# Designing a nanobody against NADH-quinone oxidoreductase subunit F

The target is NADH-quinone oxidoreductase subunit F from Eubacteriales, possibly a single domain of it: MVINVCIGSACHLKGSYDIIKIFEKLIEENKLSEKLSVKASFCLGNCVGAVSVKFDDKVYSVQPDTANEFFESVVREKVC

The starting nanobody, numbered sequentially along the chain: QVKLQESGGGLVQPGGSLRLSCASSVPVYSIEAMGWYRQAPGKQRELVAGIERNGPPVYADSVKGRFTISRDDAKNTVFLQMNSLTTEDTAVYYCNAFYEAYRYLNHYWGQGTQVTVSS

Computed backbone of the complex, before any changes:
Amino acid sequence: MVINVCIGSACHLKGSYDIIKIFEKLIEENKLSEKLSVKASFCLGNCVGAVSVKFDDKVYSVQPDTANEFFESVVREKVC
Amino acid sequence: QVKLQESGGGLVQPGGSLRLSCASSVPVYSIEAMGWYRQAPGKQRELVAGIERNGPPVYADSVKGRFTISRDDAKNTVFLQMNSLTTEDTAVYYCNAFYEAYRYLNHYWGQGTQVTVSS
């Protein structure tokens, strides 16, 4: 499965990179490298106020300080 | 390490054209996403155009129909063709790339090239 992080907003580009690094760390810590990868993508919609993240054909608004909660509540539920 | 070098900026009159180049130290077909961003004085940096490895180009609304992003794998370069330029296009233009190595995705910036549209 793939987690797509939006890089289409320069205002949020540092936030997008931070979220990518958080997801990569969580994937490694949870030994999910064979099931999950992180990709960058332009213009996933909903780029107002937060970073858009696409997973399992759904788009979510994520911030660096909520990325861990998103991973645990949405991503792990789907891959475990 | 990915290195990006922009070129092709300069002074041009309104209605004119410029072509920006972003040369990459790694094969551009291996880069997950590349984009052109710009920053005018006193403004935030904004996406101008982007291209993903396996997707169609995307453009900011302000440049649609005037700008074209393209990739030349043989030259290892991404281009931004800018037509019908206006003074509102004056900015420093930056190339950015997201490149995956050993399952880690990192981003890289060029140094920027100045584009000035003035009578």
């Amino acid at each position: 499965m793939v987690i797509n992080v939006c890089i289409g907003s320069a205002c949020h580009l540092k936030g997008s990179y931070d979220i990518i690094k958080i997801f990569e760390k969580l994937i490694e810590e949870n030994k999910l490298s064979e099931k999950l990868s992180v990709k960058a993508s332009f213009c996933l919609g909903n780029c107002v106020g937060a970073v858009s993240v696409k997973f399992d054909d759904k788009v979510y608004s994520v911030q660096p300080d909520t990325a861990n909660e998103f991973f645990e509540s949405v991503v792990r539920e789907k891959v475990c | 390490q990915v290195k990006l070098q922009e070129s092709g900026g300069g002074l041009v009159q309104p209605g004119g054209s410029l072509r920006l180049s972003c040369a990459s130290s790694v094969p551009v077909y291996s880069i997950e996403a590349m984009g052109w961003y710009r920053q005018a004085p006193g403004k935030q940096r904004e996406l101008v155009a982007g291209i993903e490895r396996n997707g169609p180009p995307v453009y900011a609304d302000s440049v649609k129909g005037r700008f074209t992003i393209s990739r030349d794998d043989a030259k290892n370069t991404v281009f931004l063709q800018m037509n019908s330029l206006t003074t509102e296009d004056t900015a420093v233009y930056y190339c950015n790339a997201f490149y995956e190595a050993y399952r880690y995705l990192n981003h890289y910036w060029g140094q920027g090239t100045q584009v000035t549209v003035s009578s």

All structures and effects here are computed, and none has been confirmed by experiment.

## Trial 1: p.Ala33Leu

Problem: What does a larger hydrophobic side chain do in CDR1?

Solution: The predicted effect is positive. Ala33 touches only the target's Phe42, whereas leucine also reaches Ile7, Ala40 and Ser41, probably filling space that a methyl group leaves empty. This design becomes the incumbent, the best so far and the base for further substitutions.

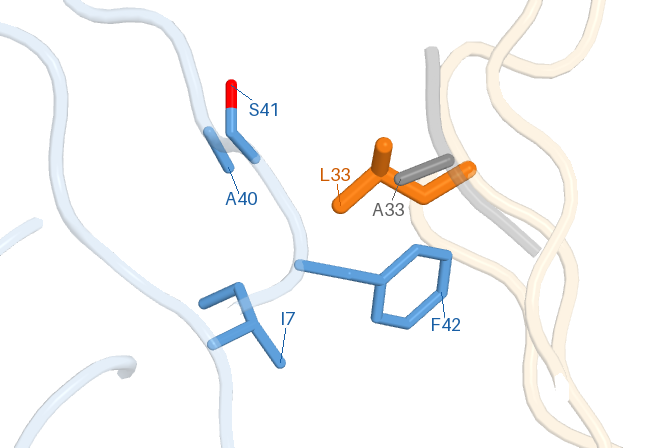
The p.Ala33Leu site, with the old side chain gray, the new one orange, and target Ile7, Ala40, Ser41 and Phe42 blue. Here and below, any dashes link polar atoms that lie close in one sampled model; the text counts only contacts that most of the models share.

## Trial 2: p.Gly35Glu/p.Val58Tyr/p.Tyr59Asn/p.Arg103Phe

Problem: What follows from changing all three CDRs together?

Solution: Computed binding goes down sharply, and the model cannot place the nanobody reliably. Gly35 and Val58 lie beside the target's Phe42 in the incumbent, so added charge or bulk may crowd it, but no single cause can be identified.

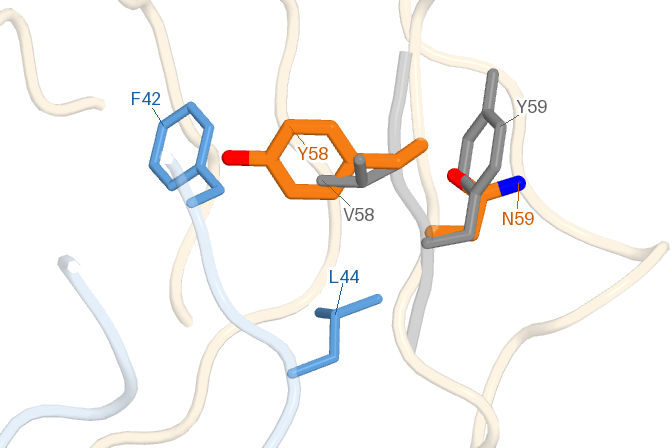
Here p.Val58Tyr/p.Tyr59Asn is overlaid on the incumbent's pose, near target Phe42 and Leu44.

## Trial 3: p.Leu33Val/p.Tyr59Phe/p.Arg103Pro/p.Tyr104Asn

Problem: How do smaller side chains fare in CDR1 and CDR3?

Solution: The set is predicted to be deleterious. Val33 falls short of the target's Ser41, while Pro103 and Asn104 give up hydrogen bonds to target Ser33 and Glu28, respectively. Any of these losses could contribute.

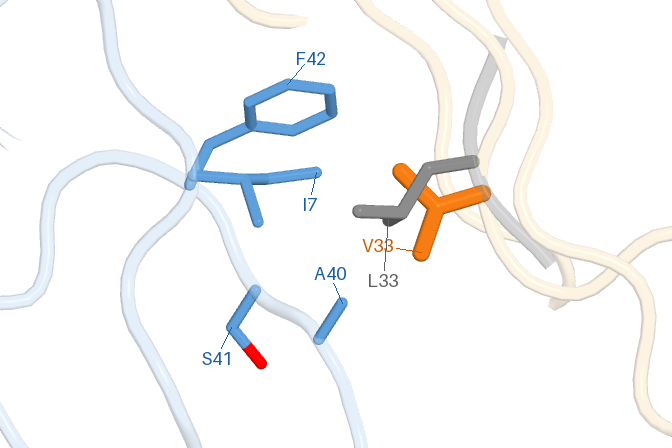
The p.Leu33Val site beside target Ile7, Ala40, Ser41 and Phe42.

## Trial 4: p.Leu33Ala/p.Glu52Phe/p.Tyr104His/p.His107Glu

Problem: What if CDR1 regains alanine, CDR2 takes a ring and CDR3 changes too?

Solution: The predicted effect is strongly negative. Ala33 retreats to the target's Phe42 alone, and Phe52 cannot make the hydrogen bond that Glu52 forms with that residue's backbone. His104 and Glu107 retain their predecessors' contacts.

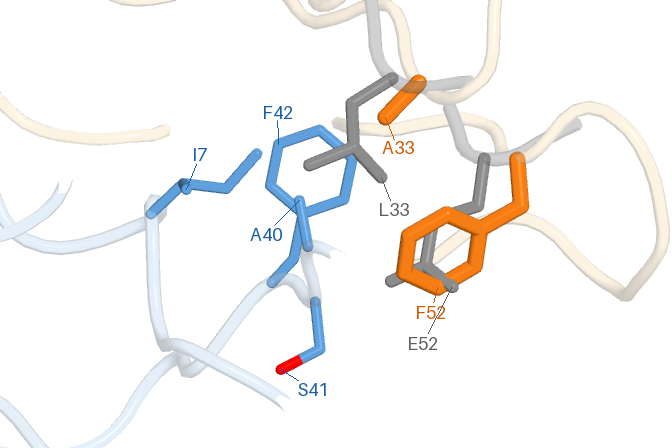
The p.Leu33Ala/p.Glu52Phe sites with target Ile7, Ala40, Ser41 and Phe42.

## Trial 5: p.Tyr59Leu/p.Tyr104Lys/p.Leu105Lys/p.Asn106Met

Problem: Do lysines suit the stretch of CDR3 facing the target's glutamates?

Solution: Computed binding goes down steeply. Neither lysine forms a salt bridge, and Lys104 only grazes target Glu24. Lys105 reaches the backbone of target Val38, but Met106 loses asparagine's hydrogen bonds to target Tyr17 and Lys21.

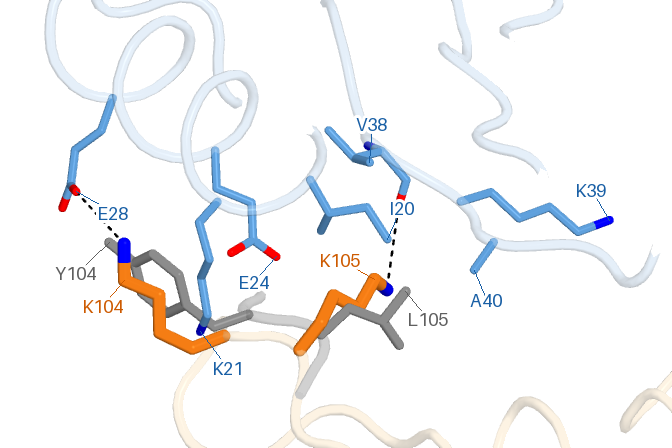
A view of p.Tyr104Lys/p.Leu105Lys near target Ile20, Lys21, Glu24, Glu28 and Val38.

## Trial 6: p.Leu33Ile/p.Pro56Arg/p.Val58Thr/p.Asn106Asp

Problem: What do a leucine isomer and more polar loops bring?

Solution: The predicted effect is negative. Ile33 and Thr58 keep the old contacts, Arg56 finds no lasting partner, and Asp106 gains a salt bridge to target Lys21. The explanation may lie in the nanobody's framework, which loses hydrogen bonds to target Gly8 and Ala10.

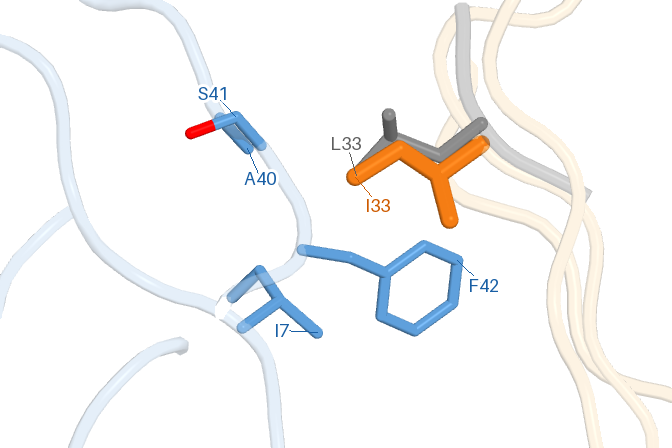
The p.Leu33Ile site against target Ile7, Ala40, Ser41 and Phe42.

## Trial 7: p.Glu52Asn/p.Phe98Ala/p.His107Gly

Problem: What happens when CDR2 and CDR3 side chains shrink?

Solution: The combination is predicted to be highly deleterious. Phe98 rests against the target's Ile7, Leu13 and Tyr17, whereas Ala98 and Gly107 merely brush Tyr17, probably leaving a hydrophobic patch uncovered. Asn52 keeps its hydrogen bond but loses its packing.

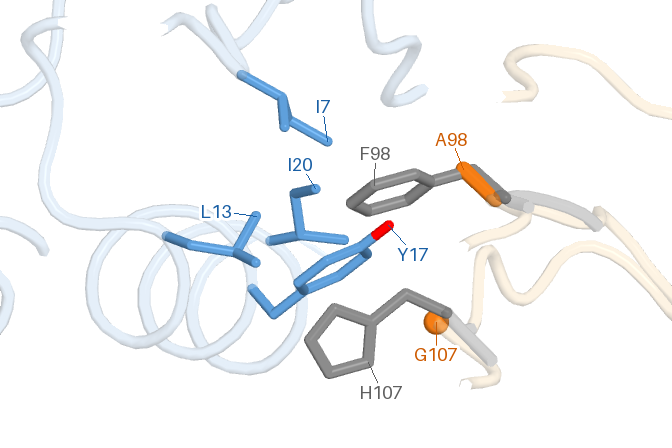
A view of p.Phe98Ala/p.His107Gly with target Ile7, Leu13, Tyr17 and Ile20.

## Trial 8: p.Tyr104Phe

Problem: Does this CDR3 tyrosine need its hydroxyl?

Solution: The substitution is predicted to be neutral. The hydrogen bond to target Glu28 goes, but the ring lies against both Glu24 and Glu28, so the hydroxyl seems dispensable. The incumbent keeps tyrosine.

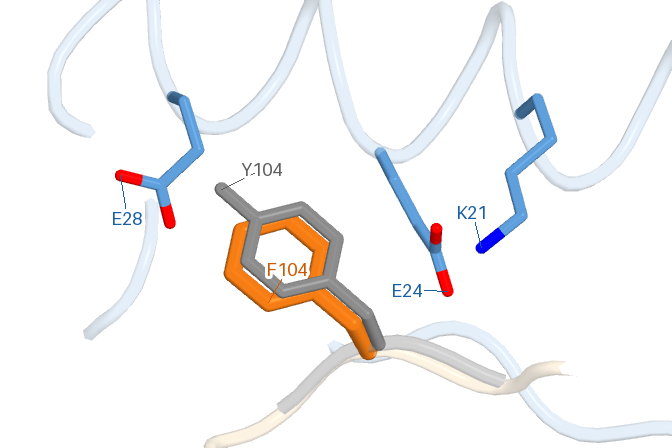
The p.Tyr104Phe site near target Lys21, Glu24 and Glu28.

## Trial 9: p.Pro56Arg/p.Tyr104Phe/p.His107Leu

Problem: How does Phe104 fare alongside a CDR2 arginine and a CDR3 leucine?

Solution: Computed binding goes up, making this the incumbent. Arg56 now hydrogen-bonds to the backbone of target Phe42. Where His107 meets only target Tyr17, Leu107 also covers Leu13 and hydrogen-bonds to Tyr17 through its backbone. Since Phe104 alone is neutral, the gain probably comes from one or both of its companions.

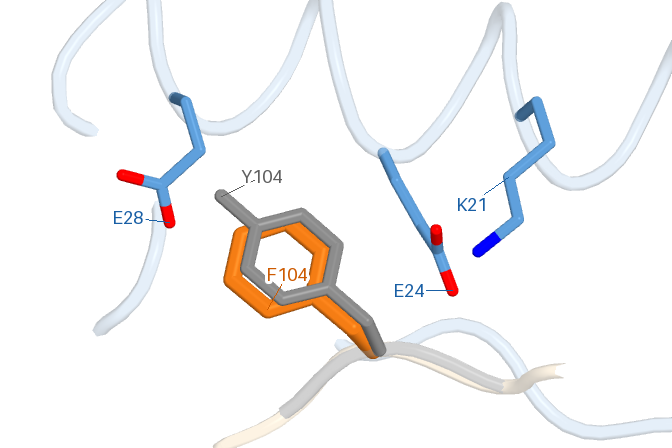
The p.Tyr104Phe site beside target Lys21, Glu24 and Glu28.

## Trial 10: p.Leu33Ala/p.Arg56Thr/p.Val58Thr/p.Leu107Glu

Problem: What comes of pairing small CDR1 and CDR2 residues with a CDR3 glutamate?

Solution: The predicted effect is markedly negative. Ala33 again reaches only target Phe42, and Thr56 loses arginine's hydrogen bond. Glu107 bonds to target His12 but leaves Leu13, trading hydrophobic cover for a polar contact.

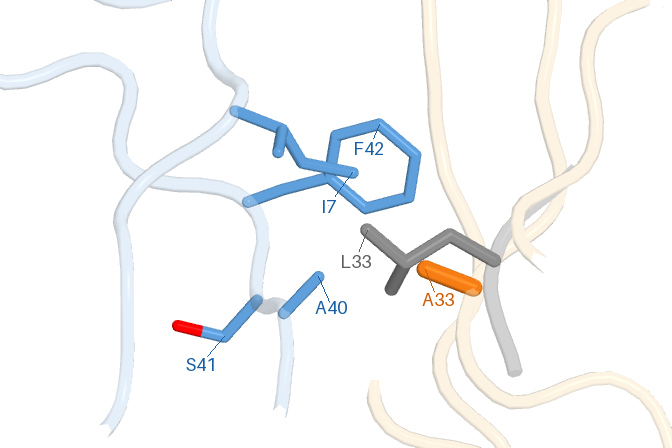
The p.Leu33Ala site with target Ile7, Ala40, Ser41 and Phe42.

## Trial 11: p.Glu52Ile/p.Phe98Trp/p.Leu105Tyr/p.Leu107Met

Problem: How does a different set of hydrophobic side chains fit?

Solution: Computed binding goes down a long way. Trp98 extends to target Ile20 and Ala40, but Tyr105 leaves Ile20, Met107 leaves Leu13, and Ile52 cannot hydrogen-bond to Phe42. Tryptophan's own effect cannot be separated from these losses.

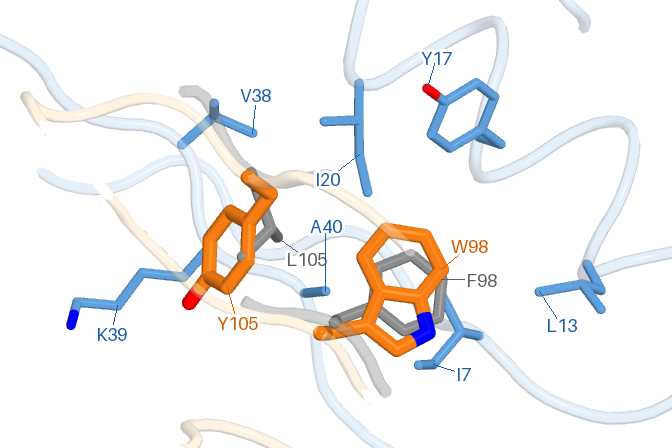
A view of p.Phe98Trp/p.Leu105Tyr among target Ile7, Leu13, Tyr17, Ile20, Lys39 and Ala40.

## Trial 12: p.Arg103His

Problem: How much does this CDR3 arginine contribute?

Solution: Computed binding is essentially unchanged. Arg103 hydrogen-bonds to the backbone of target Ser33, while histidine only skims target Glu24, suggesting that the bond is worth little. Arginine stays in the incumbent.

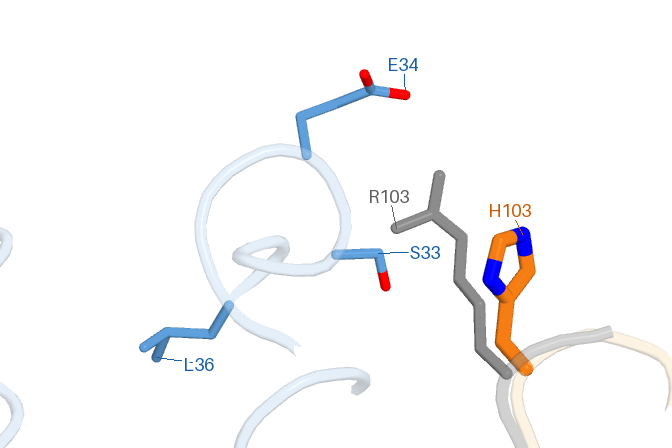
The p.Arg103His site near target Ser33, Glu34 and Leu36.

## Trial 13: p.Leu33Ala/p.Arg56Ser/p.Asn106Asp

Problem: What does a CDR3 aspartate do alongside shorter CDR1 and CDR2 residues?

Solution: Together they are predicted to be deleterious. Asp106 forms a salt bridge with target Lys21 and a hydrogen bond with Tyr17. That apparently fails to offset Ala33's reduced packing and Ser56's lost link to target Phe42.

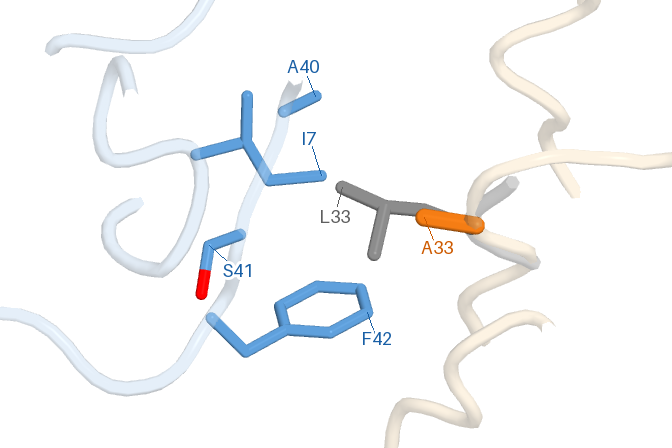
The p.Leu33Ala site facing target Ile7, Ala40, Ser41 and Phe42.

## Trial 14: p.Asn54His/p.Pro57Leu/p.Val58Thr/p.Arg103His

Problem: What happens when His103 accompanies a remodelled CDR2?

Solution: The set is predicted to be beneficial and becomes the incumbent. His54 and Leu57 make no persistent target contact, while Thr58 touches target Leu44 as well as Phe42. The nanobody's framework gains hydrogen bonds from Arg45 to target Ala10 and from Leu47 to target Ser9. As His103 alone is neutral, the CDR2 changes may help the framework settle against this target loop.

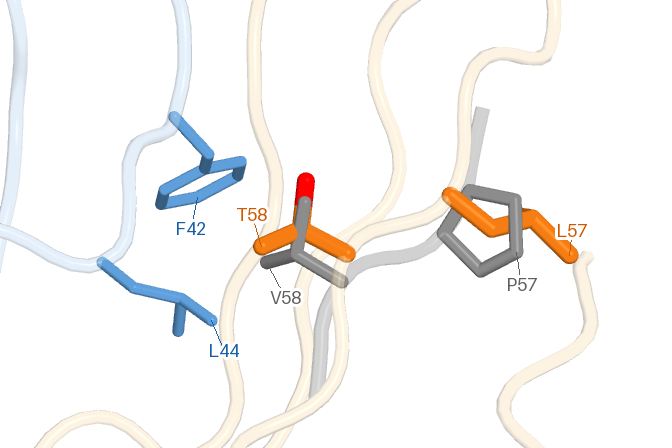
A view of p.Pro57Leu/p.Val58Thr with target Phe42 and Leu44.

## Trial 15: p.Gly35Ala/p.Leu105Ile/p.Leu107Val

Problem: What do an extra methyl in CDR1 and beta-branched residues in CDR3 do?

Solution: Computed binding goes down substantially. Ala35 presses on target Phe42 and Ile105 adds target Val38 and Lys39, but the shorter Val107 misses Leu13. The framework also loses target Ser9, so the added bulk may shift the fit.

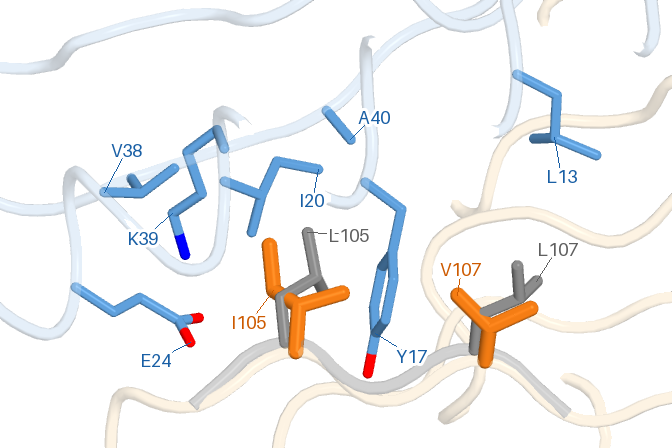
A view of p.Leu105Ile/p.Leu107Val near target Leu13, Tyr17, Ile20, Val38 and Lys39.

## Trial 16: p.Thr58Arg/p.Phe104Ile/p.Leu107Glu

Problem: How do new charges fare together with isoleucine at position 104?

Solution: The predicted effect is heavily negative. Arg58 hydrogen-bonds to target Phe42, Glu107 to target His12, and Ile104 stays on target Glu24. However, Glu107 abandons target Leu13 and framework contacts with target Gly8, Ser9 and Ala10 disappear, which may outweigh the new bonds.

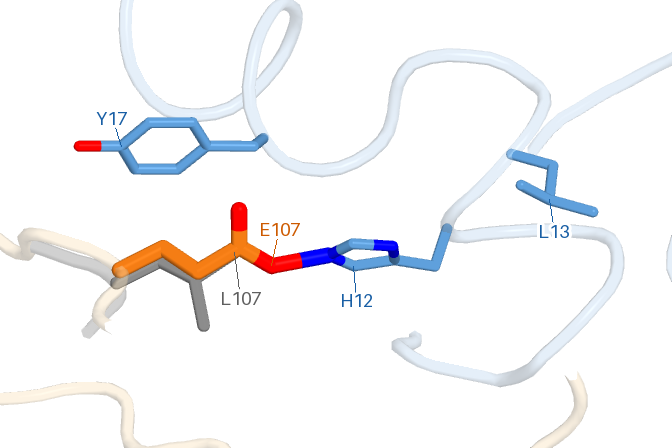
The p.Leu107Glu site beside target His12, Leu13 and Tyr17.

## Trial 17: p.Phe98Asp

Problem: What does a carboxylate do in place of this CDR3 ring?

Solution: It is predicted to be severely deleterious, and no dependable binding pose emerges. The likely reason is that aspartate both removes the ring's packing and puts a charge against the target's Ile7, Leu13 and Tyr17.

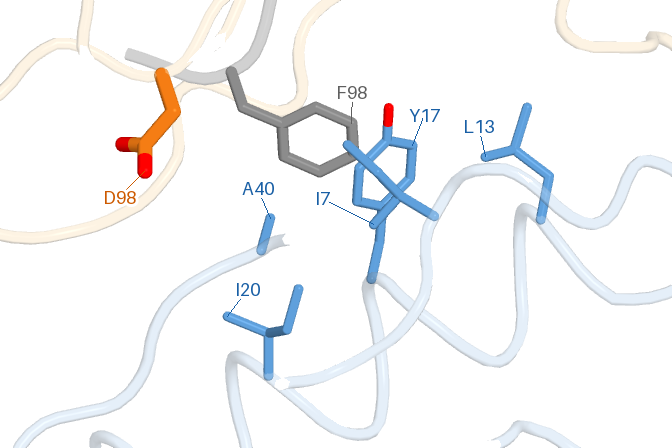
The p.Phe98Asp site with target Ile7, Leu13, Tyr17, Ile20 and Ala40.

## The final design

The best design comes from trial 14 and carries p.Ala33Leu/p.Asn54His/p.Pro56Arg/p.Pro57Leu/p.Val58Thr/p.Arg103His/p.Tyr104Phe/p.His107Leu. Its predicted binding is far better than that of the starting design, and its interface is modelled with confidence.

Final sequence: QVKLQESGGGLVQPGGSLRLSCASSVPVYSIELMGWYRQAPGKQRELVAGIERHGRLTYADSVKGRFTISRDDAKNTVFLQMNSLTTEDTAVYYCNAFYEAYHFLNLYWGQGTQVTVSS

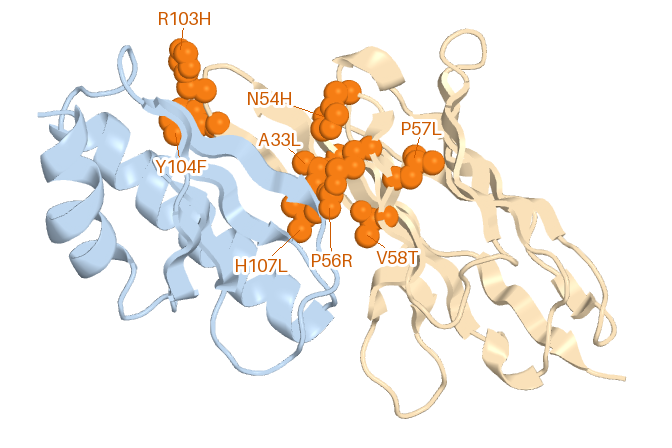
The final complex, with the target pale blue, the nanobody pale orange and side chains that differ from the start as orange spheres.

## What this target wants from a binder

The predictions favor hydrophobic cover over the target's Ile7, Leu13, Tyr17 and Phe42. Single substitutions support leucine over alanine at binder position 33 and phenylalanine over aspartate at 98. Leu107 also appears valuable, though it only ever changes alongside other residues.

Around that core, the favored design has polar Glu52 and Arg56 bonding to the target's Phe42 backbone, a small Gly35 nearby, and Thr58 against target Phe42 and Leu44. In CDR3, Leu105 covers target Ile20, Asn106 bonds to target Lys21, and Glu100 pairs with target Lys39. Framework residues Tyr37, Arg45 and Leu47 hold the target loop from Gly8 to Ala10, while Trp109 rests on target Leu13. Binder position 103 accepts arginine or histidine, and 104 accepts tyrosine or phenylalanine.

The predictions argue against shrinking the binder's hydrophobic anchors, putting acids at 98 or 107, or gaining polar contacts at the expense of core packing and the framework's hold.